Nanobody design against a DtxR-family regulator

The starting design is a 118-residue nanobody that sits against a helical surface of its target, a manganese-dependent transcriptional regulator of the DtxR family from Lactobacillales.

Target sequence: MTPIQEKYLLAIEQISFQNEIVKNSQIASFLNVKPSSVTEMVERLSANGMVNCVAYKGIVLTDKGNRELEIVKKRWQIMTNFLKNQLDCSEIEIENIMEEFIQIKNPVFLKKLNSHIKNTNVAY

Starting nanobody sequence: EVQLVESGGGLVQAGGSLRLSCAASGFDFSLSLLGWYRQAPGKQRVVVASINPLGMTLYPDSVKGRFTISRDNAKNTVYLQMNSLKPEDTAVYYCAKNVGSSPSDLHWGQGTQVTVSS

Predicted structure:
Amino acid sequence: MTPIQEKYLLAIEQISFQNEIVKNSQIASFLNVKPSSVTEMVERLSANGMVNCVAYKGIVLTDKGNRELEIVKKRWQIMTNFLKNQLDCSEIEIENIMEEFIQIKNPVFLKKLNSHIKNTNVAY
Amino acid sequence: EVQLVESGGGLVQAGGSLRLSCAASGFDFSLSLLGWYRQAPGKQRVVVASINPLGMTLYPDSVKGRFTISRDNAKNTVYLQMNSLKPEDTAVYYCAKNVGSSPSDLHWGQGTQVTVSS
């Protein structure tokens, strides 16, 4: 999935705390994007099996969508931990760097990065 | 074991402010979607603020502009700053976290009472 698709899934999860079924207008407001962009992205997420449309009510995450969210969150954790604890980045620097860094999804890289962090943190 | 311990509740006059704290332990705080809920007498527990691992915040209209959720990952603590309090804000306030991927699976704290007098 693309970083923007991942942001949409994170938004849908968070809005579901308020309402079990998520409306496109809530996504547009939350992400500050045009309603047409939300419509297009929801269609892509539905085609990929990440969300289901509930007729006349809105959107819910699928089991596949929830599993993908766990992968996304873990990747964000590994990368933010590296920036914070290995590179001593501030919260602002992490926010800025993550816009680019999070695009690296290679599983070999992520596995090696996580192993490197664990080995270094244990020695600490 | 997951623990969420709320504090900072009390009695305050309308128009006043309170800051709630939630000390968290037993889970990966930095990865968690965290929220504040409230339950008025005889009412359902409803969300009043949430914050995700990316720092994105969400509020219902009833508290938007008056309440601010924040998190301190170094202290494993989530906060709720409540300003311009109204008698309608009187409730028990609960800290909560999402368990796994399901939005219906939440861990709750014990709650802290907030009472706003007119």

Numbering runs sequentially along each chain, without an antibody scheme. The binder's CDR2 surrounds target Gln14 and reaches Leu10, Phe30 and Trp76. CDR1 meets target Gln14, Phe17 and Gln77, while CDR3 lies against target Ser16, Phe17, Asn66 and Glu70. Every structure and outcome here is computed, not measured. Each trial alters the reference, meaning the best design so far.

1. Binder Gly35, in CDR1, has no steady contact with the target. Is the G35L variant predicted to bind less or more avidly than the starting design? More avidly, and it becomes the reference. Leu35 rests against target Phe17, probably filling a gap beside the ring, and binder Tyr59 and Pro60 gain contacts with target Gln18.

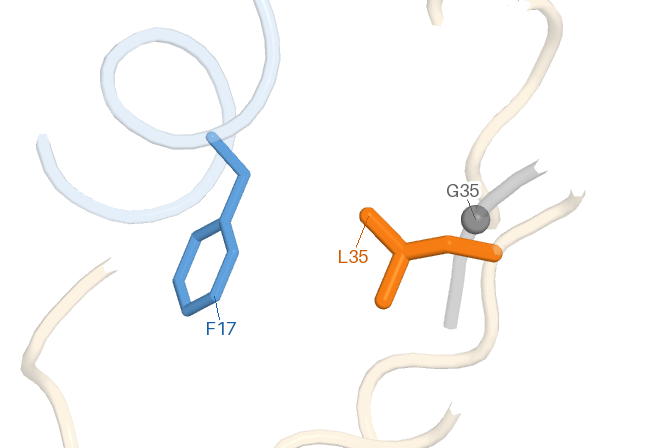
G35L beside target Phe17, with the old side chain gray, the new one orange and the target blue. Here and below, any dashes link polar atoms that lie close in one sampled model; the text counts only contacts that most of the models share.

2. Binder Leu31, in CDR1, lies against target Trp76 and Gln77. In which direction does L31G push predicted binding? Hardly anywhere, so the reference stands. Gly31 only grazes target Lys73 and Gln77, which suggests that leucine contributes little here overall.

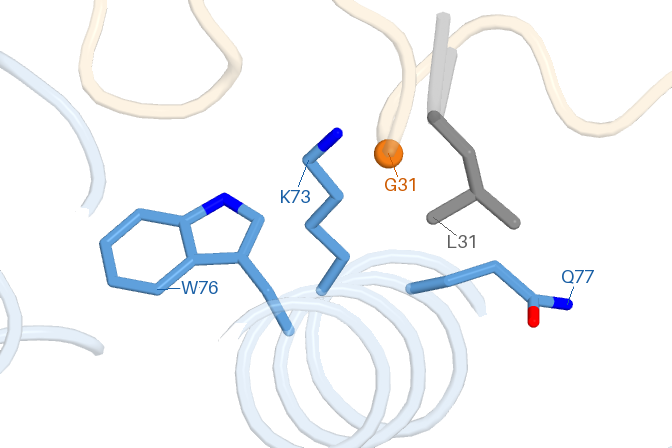
L31G with target Lys73, Trp76 and Gln77.

3. Binder Leu35 and CDR3 residue Asn98 both touch target Phe17. Is modelled binding tighter, looser or the same with L35T and N98D? Far looser, and both changes are dropped. Neither new residue holds a steady contact. Lost cover for the ring and an acid near target Glu13 could each be responsible.

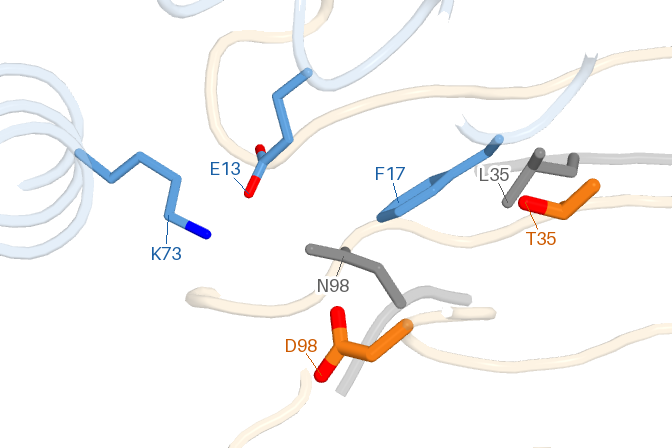
L35T and N98D with target Glu13, Phe17 and Lys73.

4. Binder Pro103, in CDR3, leans on target Ser16 and Phe17. Is the P103D variant expected to bind less or more avidly? About equally, so proline stays. Asp103 just brushes target Asn66, while contacts elsewhere come and go. The proline's packing appears dispensable.

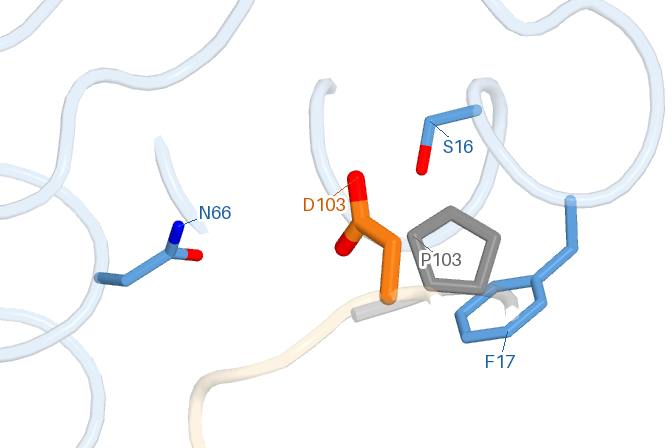
P103D with target Ser16, Phe17 and Asn66.

5. Binder Leu31 still meets target Trp76 and Gln77. Which way does L31I move computed affinity? Upward, and the change is kept. Ile31 contacts target Lys73 and Gln77, and binder Ser50 regains a backbone hydrogen bond to target Gln14. That bond also returns with Gly31, so the fit of isoleucine's branched shape is the likelier explanation.

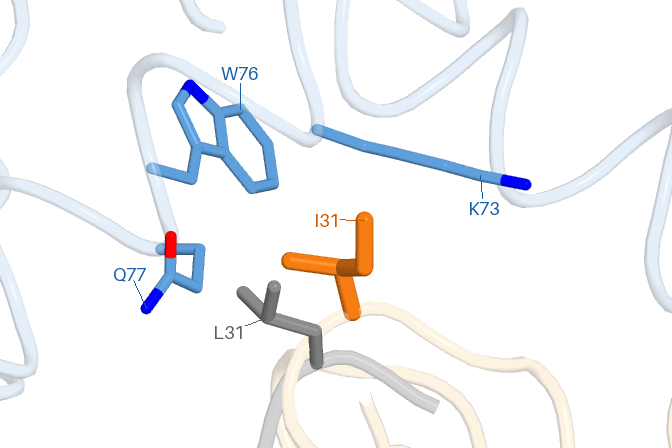
L31I with target Lys73, Trp76 and Gln77.

6. Binder Ser30, in CDR1, scarcely reaches target Gln77, and binder Asn98 touches target Phe17. What is the verdict on S30R with N98K: tighter, looser or the same predicted binding? Tighter, and both join the reference. Arg30 lies against target Thr80 and forms a salt bridge with Glu91. Lys98 keeps the contact with target Phe17 and pairs with Glu13. Longer reach and complementary charge may help, but this trial cannot divide the credit.

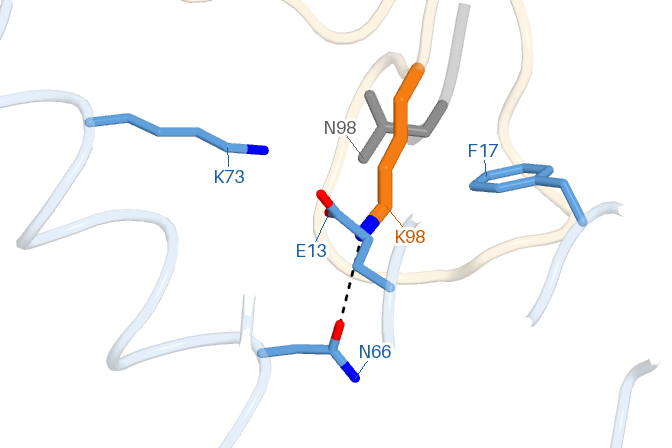
N98K with target Glu13, Phe17, Asn66 and Lys73.

7. Binder Asp28, in CDR1, hydrogen-bonds to target Gln77, while binder Lys98 engages target Glu13 and Phe17. With D28T and K98S, is the design predicted to bind less or more avidly? About equally, and the reference holds. Thr28 keeps the hydrogen bond and Ser98 still touches the ring. The salt bridges to target Glu13 and Glu91 both disappear, so neither seems essential.

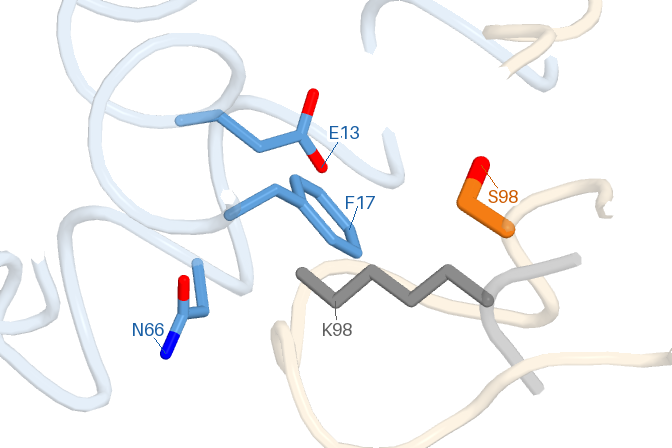
K98S with target Glu13, Phe17 and Asn66.

8. Binder Pro53, in CDR2, touches target Trp76, and binder Ser101, in CDR3, touches target Asn66. In which direction do P53L and S101G push modelled binding? Upward, and both are carried forward. Leu53 spans target Leu10 and Trp76, while Gly101 makes a backbone hydrogen bond to target Glu70. Fuller cover of the hydrophobic patch is a plausible cause, though neither change is tested alone.

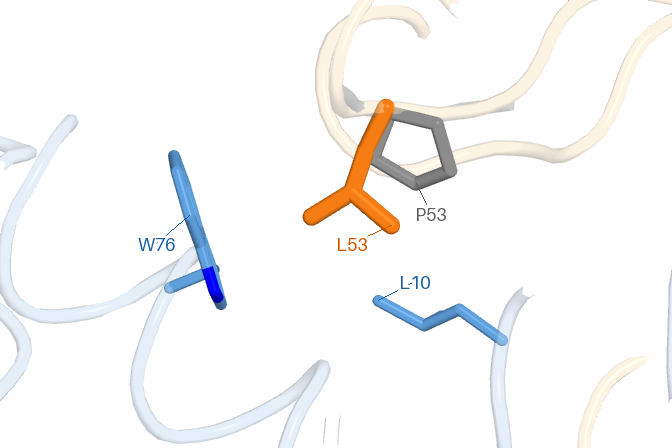
P53L with target Leu10 and Trp76.

9. In CDR2, binder Ser50 hydrogen-bonds to target Gln14, and binder Thr57 skims target Gln14 and Phe30. Do S50Y and T57S leave predicted binding tighter, looser or the same? Far looser, so neither is kept. Tyr50 adds contacts with target Phe17 and Gln18 but loses serine's side-chain bond to Gln14, and binder Val47 parts from target Gln18. Ser57 remains peripheral, so crowding by tyrosine is the likelier, though unproven, cause.

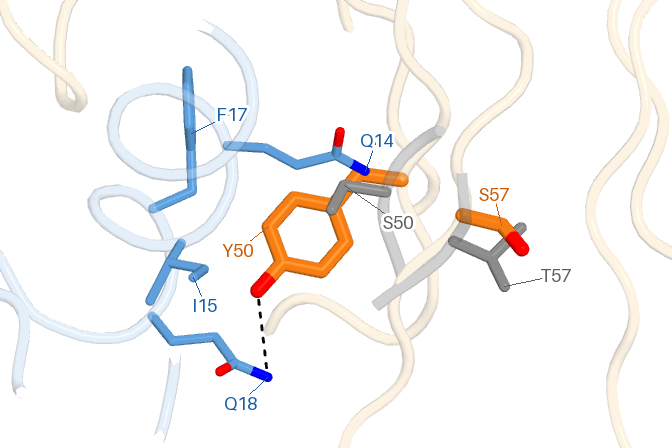
S50Y and T57S with target Gln14, Ile15, Phe17 and Gln18.

10. Binder Lys98 pairs with target Glu13 and touches Phe17, but also sits near the positive charge of target Lys73. Is the K98A variant expected to bind less or more avidly? About equally, so lysine remains. Ala98 still touches the ring. The lost attraction may be offset by relief from repulsion.

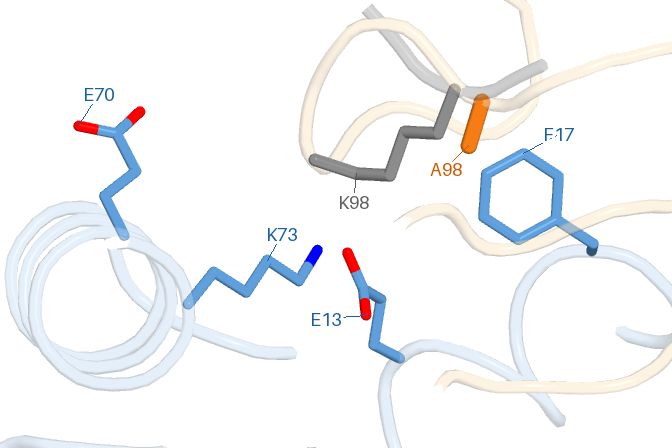
K98A with target Glu13, Phe17, Glu70 and Lys73.

11. Binder Leu58, in CDR2, nestles among target Gln14, Ile15, Gln18 and Phe30, while binder Ser104, in CDR3, grazes target Phe17. Which way do L58K and S104L move computed affinity? Downward, and both are dropped. Leu104 settles against the Phe17 ring, but Lys58 loses target Gln14. A charge in this partly hydrophobic niche may cost more than the added packing returns.

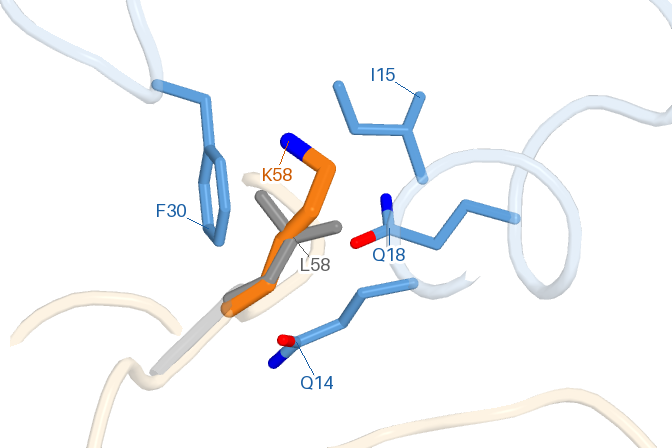
L58K with target Gln14, Ile15, Gln18 and Phe30.

12. Binder Asp28 bonds to target Gln77, and binder Lys98 contacts target Glu13 and Phe17. What is the verdict on D28T with K98F: tighter, looser or the same modelled binding? Much the same, leaving the reference in place. Thr28 preserves the bond, and Phe98 touches both of lysine's partners without a salt bridge. Position 98 apparently needs no positive charge.

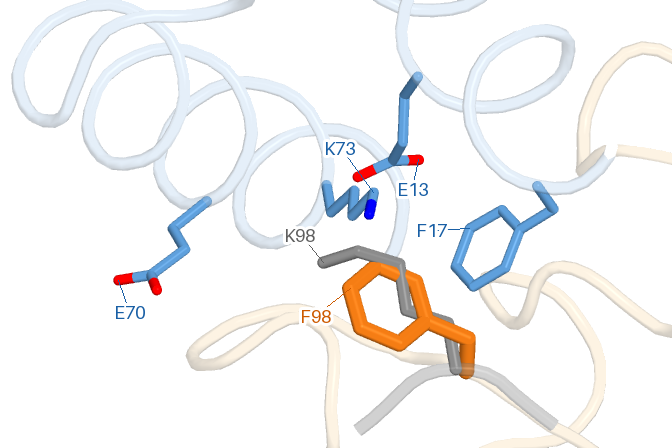
K98F with target Glu13, Phe17, Glu70 and Lys73.

13. Binder Leu35 and Lys98 both meet target Phe17, and the lysine also pairs with target Glu13. With L35G and K98A, is the design predicted to bind less or more avidly? Less avidly, so the reference stands. Ala98 keeps touching the ring, but Gly35 does not. Since K98A alone makes little difference, the loss points to the missing leucine, in agreement with trial 1.

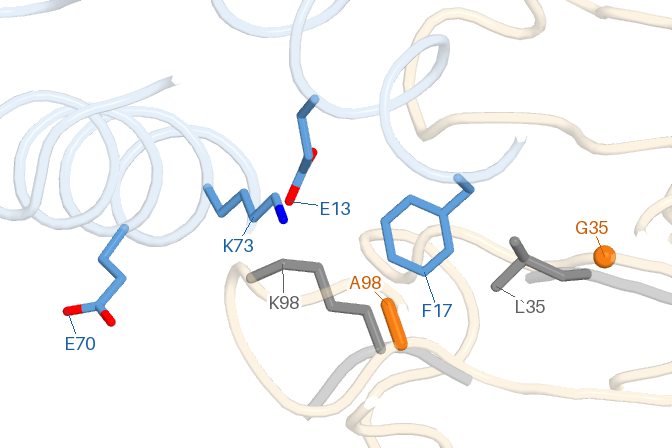
L35G and K98A with target Glu13, Phe17, Glu70 and Lys73.

14. Binder Leu53 covers target Leu10 and Trp76. Binder Met56, also in CDR2, touches target Lys7 and Phe30 and makes a backbone hydrogen bond to Gln14. In which direction do L53R and M56I push predicted binding? Steeply downward, and neither is kept. Arg53 meets the same partners as leucine, while Ile56 loses target Lys7. Charge on a hydrophobic patch may be costly, though the shorter, branched isoleucine could share the blame.

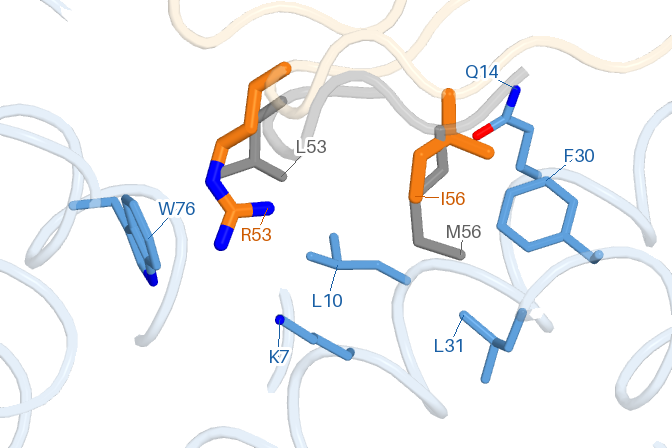
L53R and M56I with target Lys7, Leu10, Gln14, Phe30 and Trp76.

15. Binder Thr57 lightly brushes target Gln14 and Phe30, as binder Pro103 does target Phe17 and Asn66. Is computed binding tighter, looser or the same with T57P and P103H? About the same, and the reference is unchanged. Pro57 stays peripheral, while His103 meets target Thr62 and Asn66 and hydrogen-bonds to Asp63. These contacts may merely replace interactions with water.

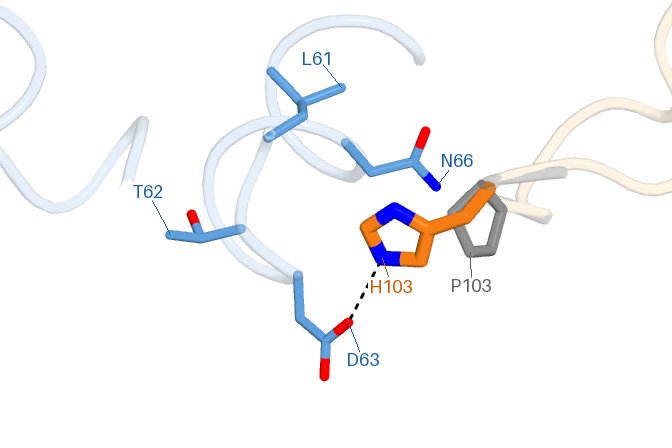
P103H with target Leu61, Thr62, Asp63 and Asn66.

The best design overall comes from trial 8 and carries S30R, L31I, G35L, P53L, N98K and S101G. It is predicted to bind far better than the starting design, and its interface is modelled with confidence.

Final nanobody sequence: EVQLVESGGGLVQAGGSLRLSCAASGFDFRISLLLWYRQAPGKQRVVVASINLLGMTLYPDSVKGRFTISRDNAKNTVYLQMNSLKPEDTAVYYCAKKVGGSPSDLHWGQGTQVTVSS

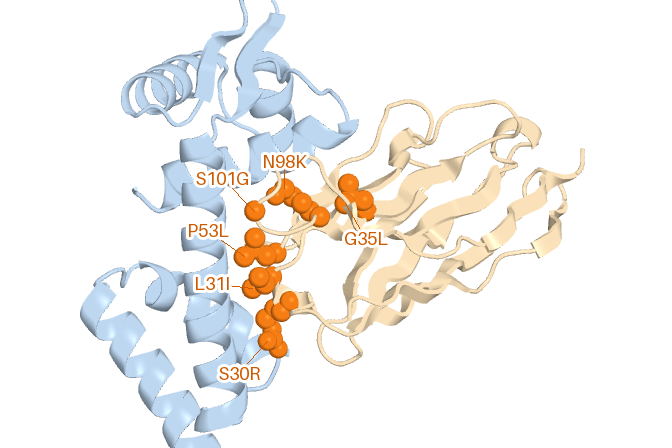
The final complex, with the target pale blue, the binder pale orange and the side chains that differ from the start as orange spheres.

The predictions favor hydrophobic packing around a small polar center. On the binder, Leu35 joins Leu33 and Leu106 against target Phe17, Leu53 and Leu54 cover target Leu10 and Trp76, and Met56 and Leu58 meet target Phe30. At the center, binder Ser50 and Asn52 hydrogen-bond to target Gln14. Isoleucine is favored at binder position 31, beside target Trp76 and Gln77. Only Leu35 and Ile31 show gains as single changes; Arg30, Leu53, Lys98 and Gly101 arrive in pairs.

Binder position 98 accepts lysine, alanine, serine or phenylalanine, all touching target Phe17, and binder positions 28, 57 and 103 also have some latitude. The predictions argue against shrinking binder Leu35 and, on the less direct evidence of paired changes, against a bulky ring at 50, positive charge at 53 or 58, and an acid at 98.